Scientist: The target is an ester cyclase from the Terrabacteria group, possibly one domain of it, and the binder is a nanobody. What makes this site chemically awkward?

Colleague: It mixes two surfaces. The target's M93, I95, M126, L127, F130, P137 and P138 are greasy and want to be buried. Around them run loops, 93–96 and 134–139, whose backbone polar groups want hydrogen bonds. A binder has to serve both. Every structure and every verdict here comes from computation; no binding has been measured.

Scientist: These are the sequences I'm starting from, each numbered sequentially along its chain.
Target: MSVEENKAILRHKHVEELFNKGNLAVADEIISPDYVYHRAAGEVKGPEGVKQMVTTLRTAFPDVHFTIEDIVAEGENVAVRYTWTGIHRGEYMGIAPTGKQINMPMAGFYRFVGGKEVEVVTYSDMLNFFQQLGVSPPGQ
Starting nanobody: QVQLVESGGGLVQPRGSLRLSCAASGFTSPIFLMSWYRQAPGKEREMVSTISYDGKYINYSDSVKGRFTISRDNAKNTVYLHMNSLKPEDTAVYYCNAVTLNINPWGQGTQVTVSS

Backbone model:
């Protein structure tokens, strides 16, 4: 698949259909059975793992919305800078709904094989996330 | 490396009490939140209680409010779950979770069984 095809999959299928609209069936189209998103104690594996992750996020933030700020690609990789927003309306990471508006910049690196996502790494400022929810960080 | 070790599970009669402990070690950054989750056979893991580093934020699931108390000893990097008025539906594996800036590890769990 070309870099332009991989960028289109990420923009139109991954971001718009899967995350912004909650069309979970799209995960079966774009996520490899070998897909891994590495997190300590909680790896996300395969299309079913991705569906579960999307469901958890959308349950806590029913109006969640991802906006792509920049997207570039080379070889098998697509790099994305995006922002997600939503109102905290359900339990998330042990925190009861706060009603607060979240605005979270993120970056991600997505590796594609045969037009399917096989591996992802993301970066975000989790200190900022908890501060937006009103949970104070440990003192320094 | 980072480690969360749960202890204090066991077999207890209805209306009994247990105290779970979760000792954290190997962390290079402060633990922001510590939580207890539980998973009964055939069910999804569910949040039980969460406590922030300074203890000012505490959350309980509705099913345990008034019966369970979470507390935290930052000098020992340990979180406790005091479980009172136990019911058969509290039977589950109880998992400790820590939230830091970089990683959110889980413990291996401790079994709590409330007999009928």
């Amino acid at each position: 698949m070309s870099v332009e095809e991989n960028k289109a999959i990420l923009r139109h299928k991954h971001v718009e259909e899967l995350f912004n609209k909650g069309n979970l069936a799209v995960a079966d189209e774009i996520i490899s059975p070998d897909y891994v998103y590495h997190r300590a104690a909680g790896e996300v594996k395969g299309p079913e793992g991705v569906k579960q992750m999307v469901t958890t996020l959308r349950t806590a933030f029913p109006d969640v919305h991802f906006t792509i700020e920049d997207i570039v690609a080379e070889g098998e990789n697509v790099a994305v800078r995006y922002t997600w927003t939503g109102i905290h309306r359900g339990e998330y990471m042990g925190i009861a709904p706060t009603g607060k508006q979240i605005n979270m910049p993120m970056a991600g690196f997505y590796r594609f094989v045969g037009g399917k996502e096989v591996e992802v790494v993301t970066y975000s400022d989790m200190l900022n996330f908890f501060q937006q929810l009103g949970v104070s960080p440990p003192g320094q | 490396q980072v480690q969360l070790v749960e202890s204090g599970g066991g077999l207890v009669q209805p209306r009994g009490s247990l105290r779970l402990s979760c000792a954290a070690s190997g962390f290079t950054s402060p633990i922001f939140l510590m939580s207890w989750y539980r998973q009964a056979p055939g069910k999804e893991r569910e949040m039980v209680s969460t406590i922030s580093y300074d203890g000012k934020y505490i959350n309980y699931s509705d099913s345990v409010k008034g019966r369970f108390t979470i507390s935290r000893d930052n000098a020992k990097n340990t979180v406790y779950l005091h479980m009172n008025s136990l019911k058969p539906e509290d039977t589950a594996v109880y998992y400790c979770n820590a939230v830091t800036l970089n990683i959110n590890p889980w413990g291996q769990g401790t079994q709590v069984t409330v007999s009928s």

Scientist: I begin in CDR2 with Y53P. The binder's Y53 packs against the target's P138. Does proline hold that spot?

Colleague: The design scores far below the incumbent, which is still the starting nanobody. The model finds no placement it trusts, so there are no new contacts to read. Proline is smaller than tyrosine, lacks its aromatic ring and stiffens the backbone, which may be why.

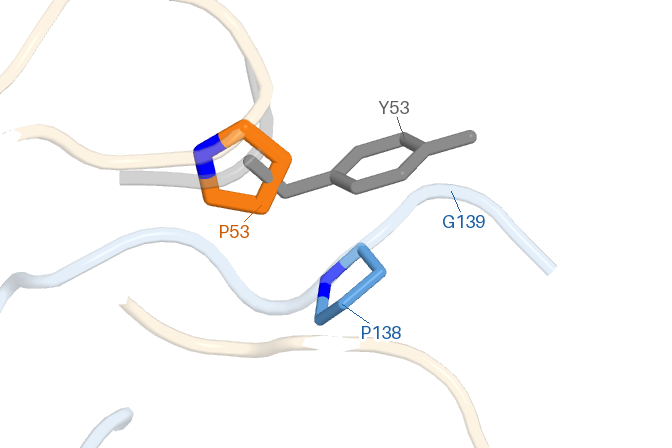
Close-up of Y53P, with the old side chain in gray, the new one in orange and the target's P138 and G139 in blue. In every panel, a dashed line is a polar contact in that particular model; the discussion ignores those that don't recur across predictions.

Scientist: Next is T50N, also in CDR2. T50's side chain hydrogen-bonds to the backbone of the target's G94 and packs on that glycine. Asparagine is polar too, so is it a fair swap?

Colleague: It is predicted to impair binding, so T50 stays. N50 keeps the hydrogen bond but loses the packing on G94. Nearby, L33 lets go of the target's I95, N59 loses its hydrogen bond to G94, and V99 loses M93. Perhaps the bulkier, more polar side chain fits less well against the glycine.

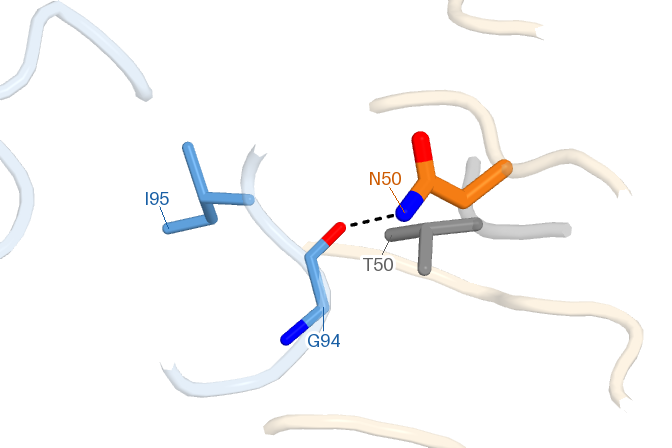
Close-up of T50N beside the target's G94 and I95.

Scientist: In CDR1, F32 touches the target's L127, F130, P137 and P138. What does F32M do?

Colleague: The calculation puts it level with the incumbent, so the mutation isn't carried forward. M32 still covers F130, P137 and P138 but drops L127, and V99 drops M93. Methionine is greasy as well, which probably explains why so little changes.

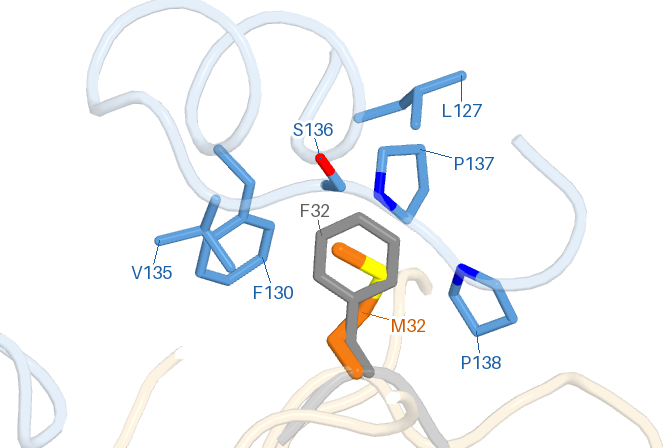
Close-up of F32M among the target's L127, F130, V135, S136, P137 and P138.

Scientist: Now two mutations at once, F32P and T50I. One replaces the aromatic ring on that greasy patch; the other removes the hydroxyl that bonds to the target's G94.

Colleague: This pair is strongly disfavored by the calculation, and the incumbent stands. Neither new residue has a trusted position. Losing the ring and losing the hydrogen bond could each hurt, but the design can't say which matters more.

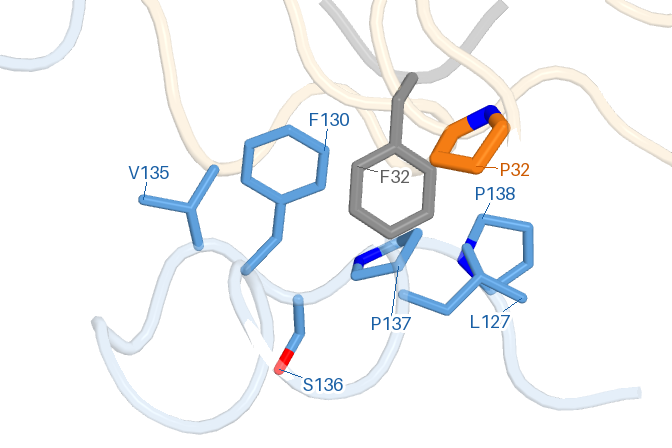
Close-up of F32P from the double mutant, with the target's L127, F130, V135, S136, P137 and P138.

Scientist: Turning to CDR3, I pair V99P with L101T. V99 packs on the target's M93 and F130, and L101 on L127.

Colleague: Expect a much weaker binder from this one, so both originals remain. Again the model gives no dependable pose. Threonine is more polar than leucine and proline is rigid, so either may be at fault.

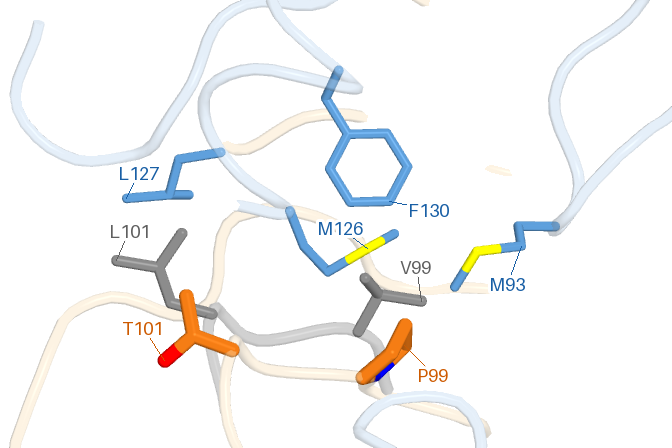
Close-up of V99P and L101T near the target's M93, M126, L127 and F130.

Scientist: Another CDR2 pair: Y57N and N59W. Y57 packs on the target's I95 and hydrogen-bonds to A96's backbone. N59 bonds to G94's backbone and packs on A96. In effect, the large side chain changes places.

Colleague: That design scores above the incumbent and replaces it, so N57 and W59 carry forward. W59 now packs on the target's I95, A96 and V135, while N57 makes only slight contact with G134, V135 and S136. M47 gains G94, and V99 loses M93. The likely gain is tryptophan's broad greasy surface, though the pair alone can't apportion credit.

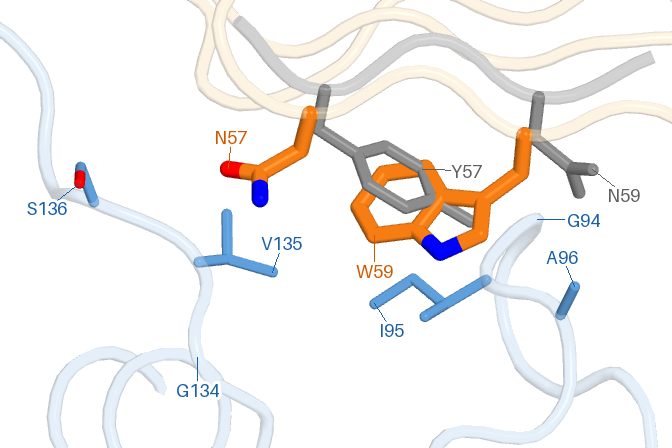
Close-up of Y57N and N59W with the target's G94, I95, A96, G134, V135 and S136.

Scientist: Back to CDR3 with L101Y plus N104S. In the new incumbent, L101 packs on the target's M126 and L127. N104 pairs backbone to backbone with A40 and packs on A40 and A41.

Colleague: The calculation marks it far below the incumbent, and neither mutation is kept. No reliable pose emerges. Tyrosine is bulkier and more polar than leucine, and serine is smaller than asparagine; which change does the damage is unresolved.

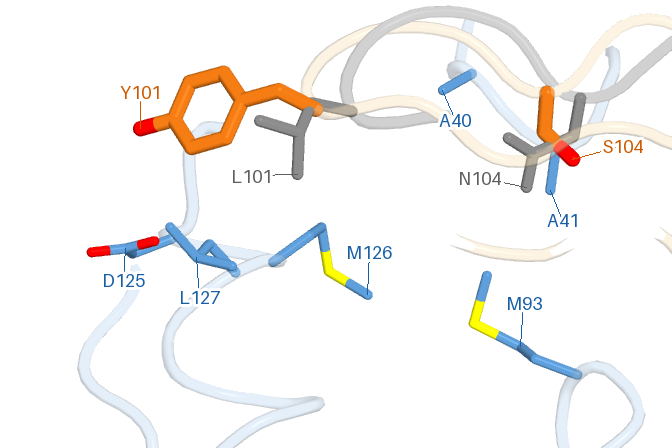
Close-up of L101Y and N104S near the target's A40, A41, M93, D125, M126 and L127.

Scientist: Position 32 again, this time F32W. The phenylalanine still touches the target's L127, F130, P137 and P138.

Colleague: Here binding is predicted to improve, and W32 joins the incumbent. It touches the same four target residues, while L33 gains V135 and L101 gains F130. A larger aromatic surface over a greasy patch is a plausible reason.

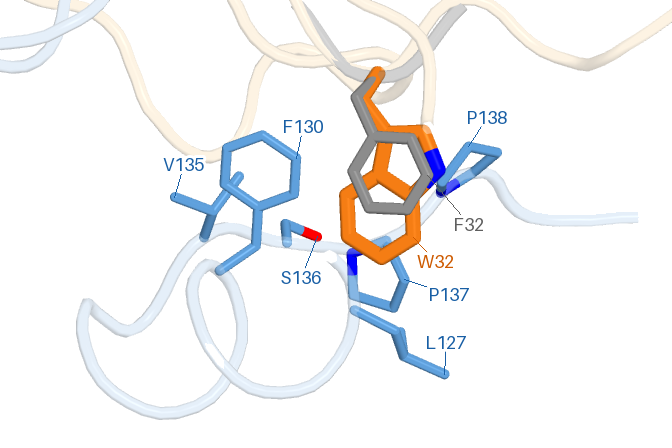
Close-up of F32W with the target's L127, F130, V135, S136, P137 and P138.

Scientist: Then N104H, on its own. N104 has that backbone pairing with the target's A40 and its packing on A40 and A41.

Colleague: No real difference is predicted, so N104 stays. H104 keeps every one of those contacts and adds the target's M93. The backbone pairing doesn't depend on the side chain, which may be why the swap is tolerated.

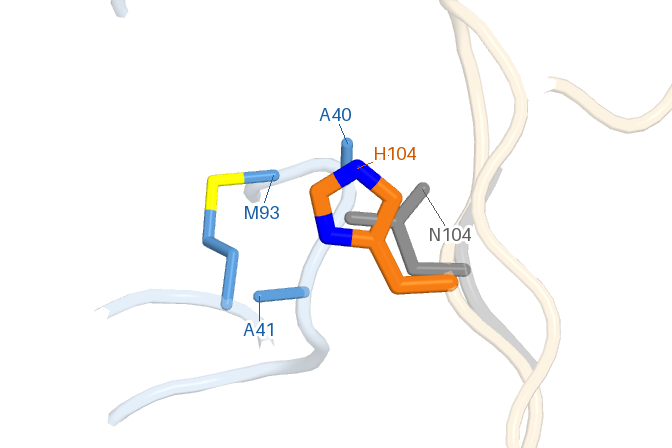
Close-up of N104H with the target's A40, A41 and M93.

Scientist: What about a charge at position 53? Y53R puts arginine where tyrosine packs on the target's P138.

Colleague: It is expected to be a far weaker binder, and the incumbent keeps Y53. The modelled complex has no pose worth interpreting. Arginine brings a positive charge, and P138 has no negative charge to pair with it; that is a likely cost.

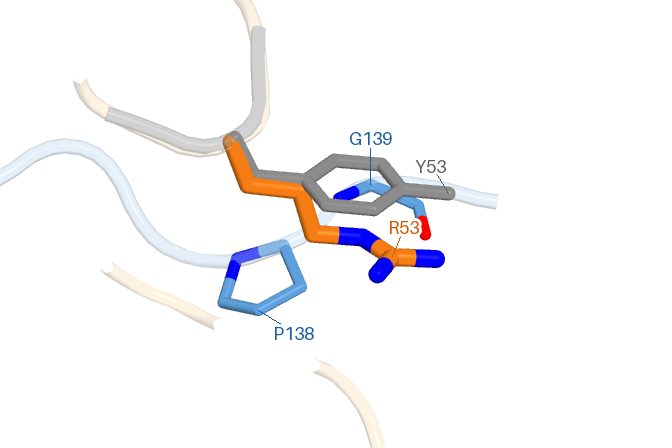
Close-up of Y53R, laid onto the earlier design's pose, with the target's P138 and G139.

Scientist: L101I looks gentle: same atoms, different branching. L101 now packs on the target's M126, L127 and F130.

Colleague: Even so, the design scores below the incumbent, and L101 remains. I101 holds no lasting contact with the target. Neighbors shift: W32 picks up M126, L33 trades V135 for F130, W59 gains V135, and N57 loses its hydrogen bond to S136. Since greasiness barely changes, side-chain shape is the probable cause.

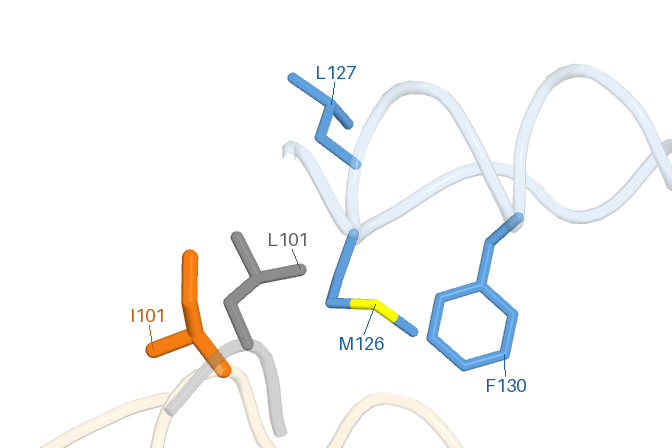
Close-up of L101I near the target's M126, L127 and F130.

Scientist: Does position 59 need an aromatic, or just something greasy? W59I tests it; W59 currently packs on the target's I95 and A96.

Colleague: Binding is predicted to be badly impaired, so W59 is retained. The model can't place the isoleucine design with confidence. Isoleucine is greasy but much smaller and not aromatic, so it may cover too little.

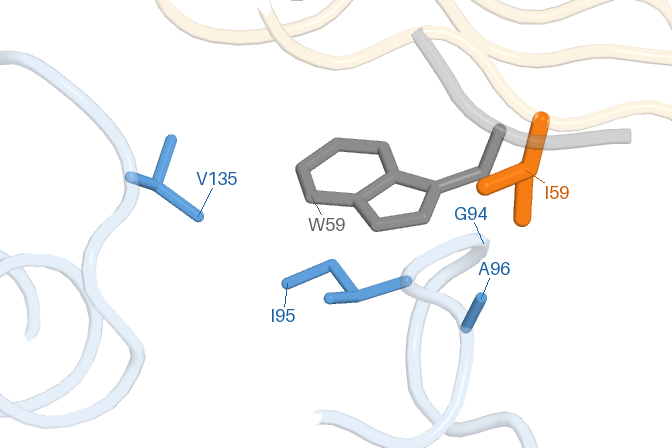
Close-up of W59I with the target's G94, I95, A96 and V135.

Scientist: Y53Q, then: polar but uncharged, at the residue that sits on the target's P138.

Colleague: It scores on a par with the incumbent, so nothing changes hands. Q53 still packs on P138, and its side chain adds a hydrogen bond to G139's backbone. That bond may make up for the lost ring.

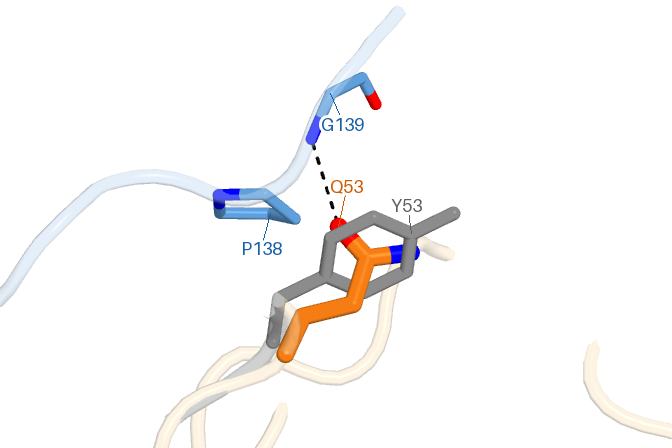
Close-up of Y53Q with the target's P138 and G139.

Scientist: N57Y restores the starting residue while keeping W59. N57's side chain now hydrogen-bonds to the backbone of the target's G134 and S136, and it packs on V135.

Colleague: The calculation disfavors it heavily, and N57 stays. Y57 bonds to A96's backbone instead and still packs on V135. Y37 swaps its hydrogen bond to G94 for packing on E91, W59 loses I95, and L101 loses L127, while M47 gains A96 and V99 gains M93. Two bulky aromatics may crowd each other here.

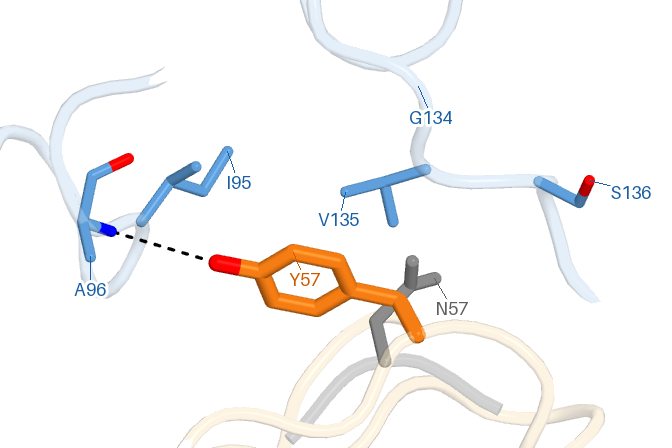
Close-up of N57Y with the target's I95, A96, G134, V135 and S136.

Scientist: One greasy option for position 53: Y53I, against the same target P138.

Colleague: It is expected to be a weaker binder, though not drastically, and Y53 holds. I53 still packs on P138, and W32 even gains V135. The contacts don't account for the drop.

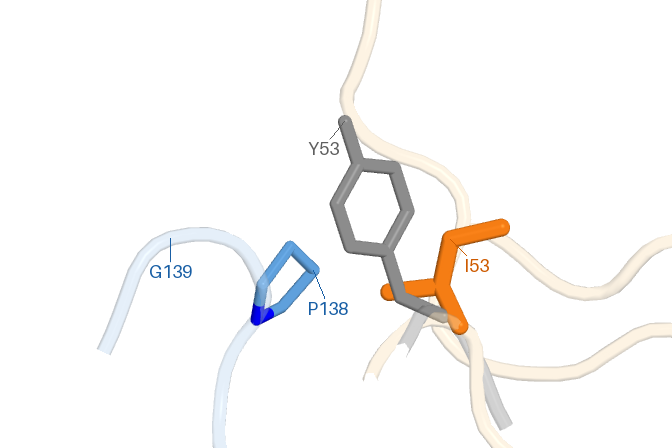
Close-up of Y53I with the target's P138 and G139.

Scientist: And W59N, which undoes the other half of that CDR2 pair while N57 remains. W59 packs on the target's I95 and A96.

Colleague: This falls far below the incumbent, so W59 is kept. N59 bonds to G94's backbone and packs on A96, but I95 is uncovered. W32 gains V135, L33 loses it, and N57 loses its bond to S136. The hydrogen bond apparently doesn't repay the lost greasy surface.

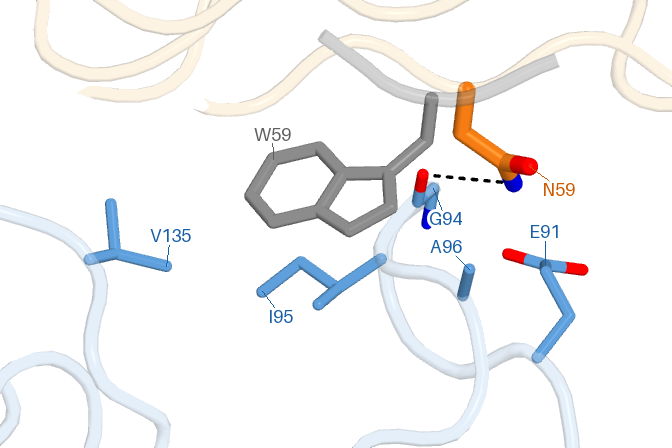
Close-up of W59N with the target's E91, G94, I95, A96 and V135.

Scientist: So which design ends up on top?

Colleague: The one carrying Y57N, N59W and F32W. It is predicted to improve binding over the starting nanobody, with moderate confidence in the modelled interface.
Final nanobody: QVQLVESGGGLVQPRGSLRLSCAASGFTSPIWLMSWYRQAPGKEREMVSTISYDGKNIWYSDSVKGRFTISRDNAKNTVYLHMNSLKPEDTAVYYCNAVTLNINPWGQGTQVTVSS

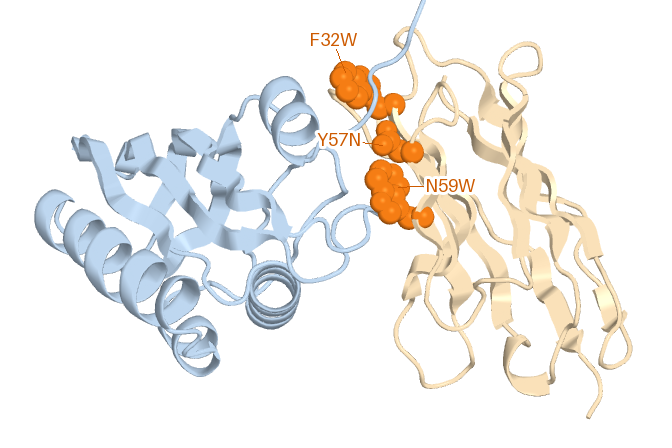
The whole final complex, with the target in pale blue, the binder in pale orange and the side chains that differ from the start as orange spheres.

Scientist: What does this target want from a binder, then?

Colleague: The predictions favor a broad aromatic at position 32, over the target's L127, F130, P137 and P138. Tryptophan scores best, phenylalanine and methionine trail it at a similar level, and proline fails in a pair that leaves its own share unclear.

They also favor treating 57 and 59 as a unit. With N57 in place, W59 beats both isoleucine and asparagine by a wide margin; with W59 in place, N57 clearly beats tyrosine. So put the large aromatic at 59, against I95 and A96, and a small polar residue at 57, reaching the 134–136 loop.

Position 101 wants leucine's particular shape against M126, L127 and F130. Isoleucine is worse, while threonine and tyrosine appear only in failed pairs. At 50, threonine's small hydroxyl side chain suits G94 better than asparagine; isoleucine there is untested alone.

Position 53, over P138, accepts tyrosine or glutamine. Avoid proline and arginine, and expect some loss with isoleucine. Position 104 tolerates asparagine or histidine beside A40 and A41, while serine was tried only alongside L101Y. V99 touches F130, but its one replacement, proline, came with L101T, so its own needs stay open.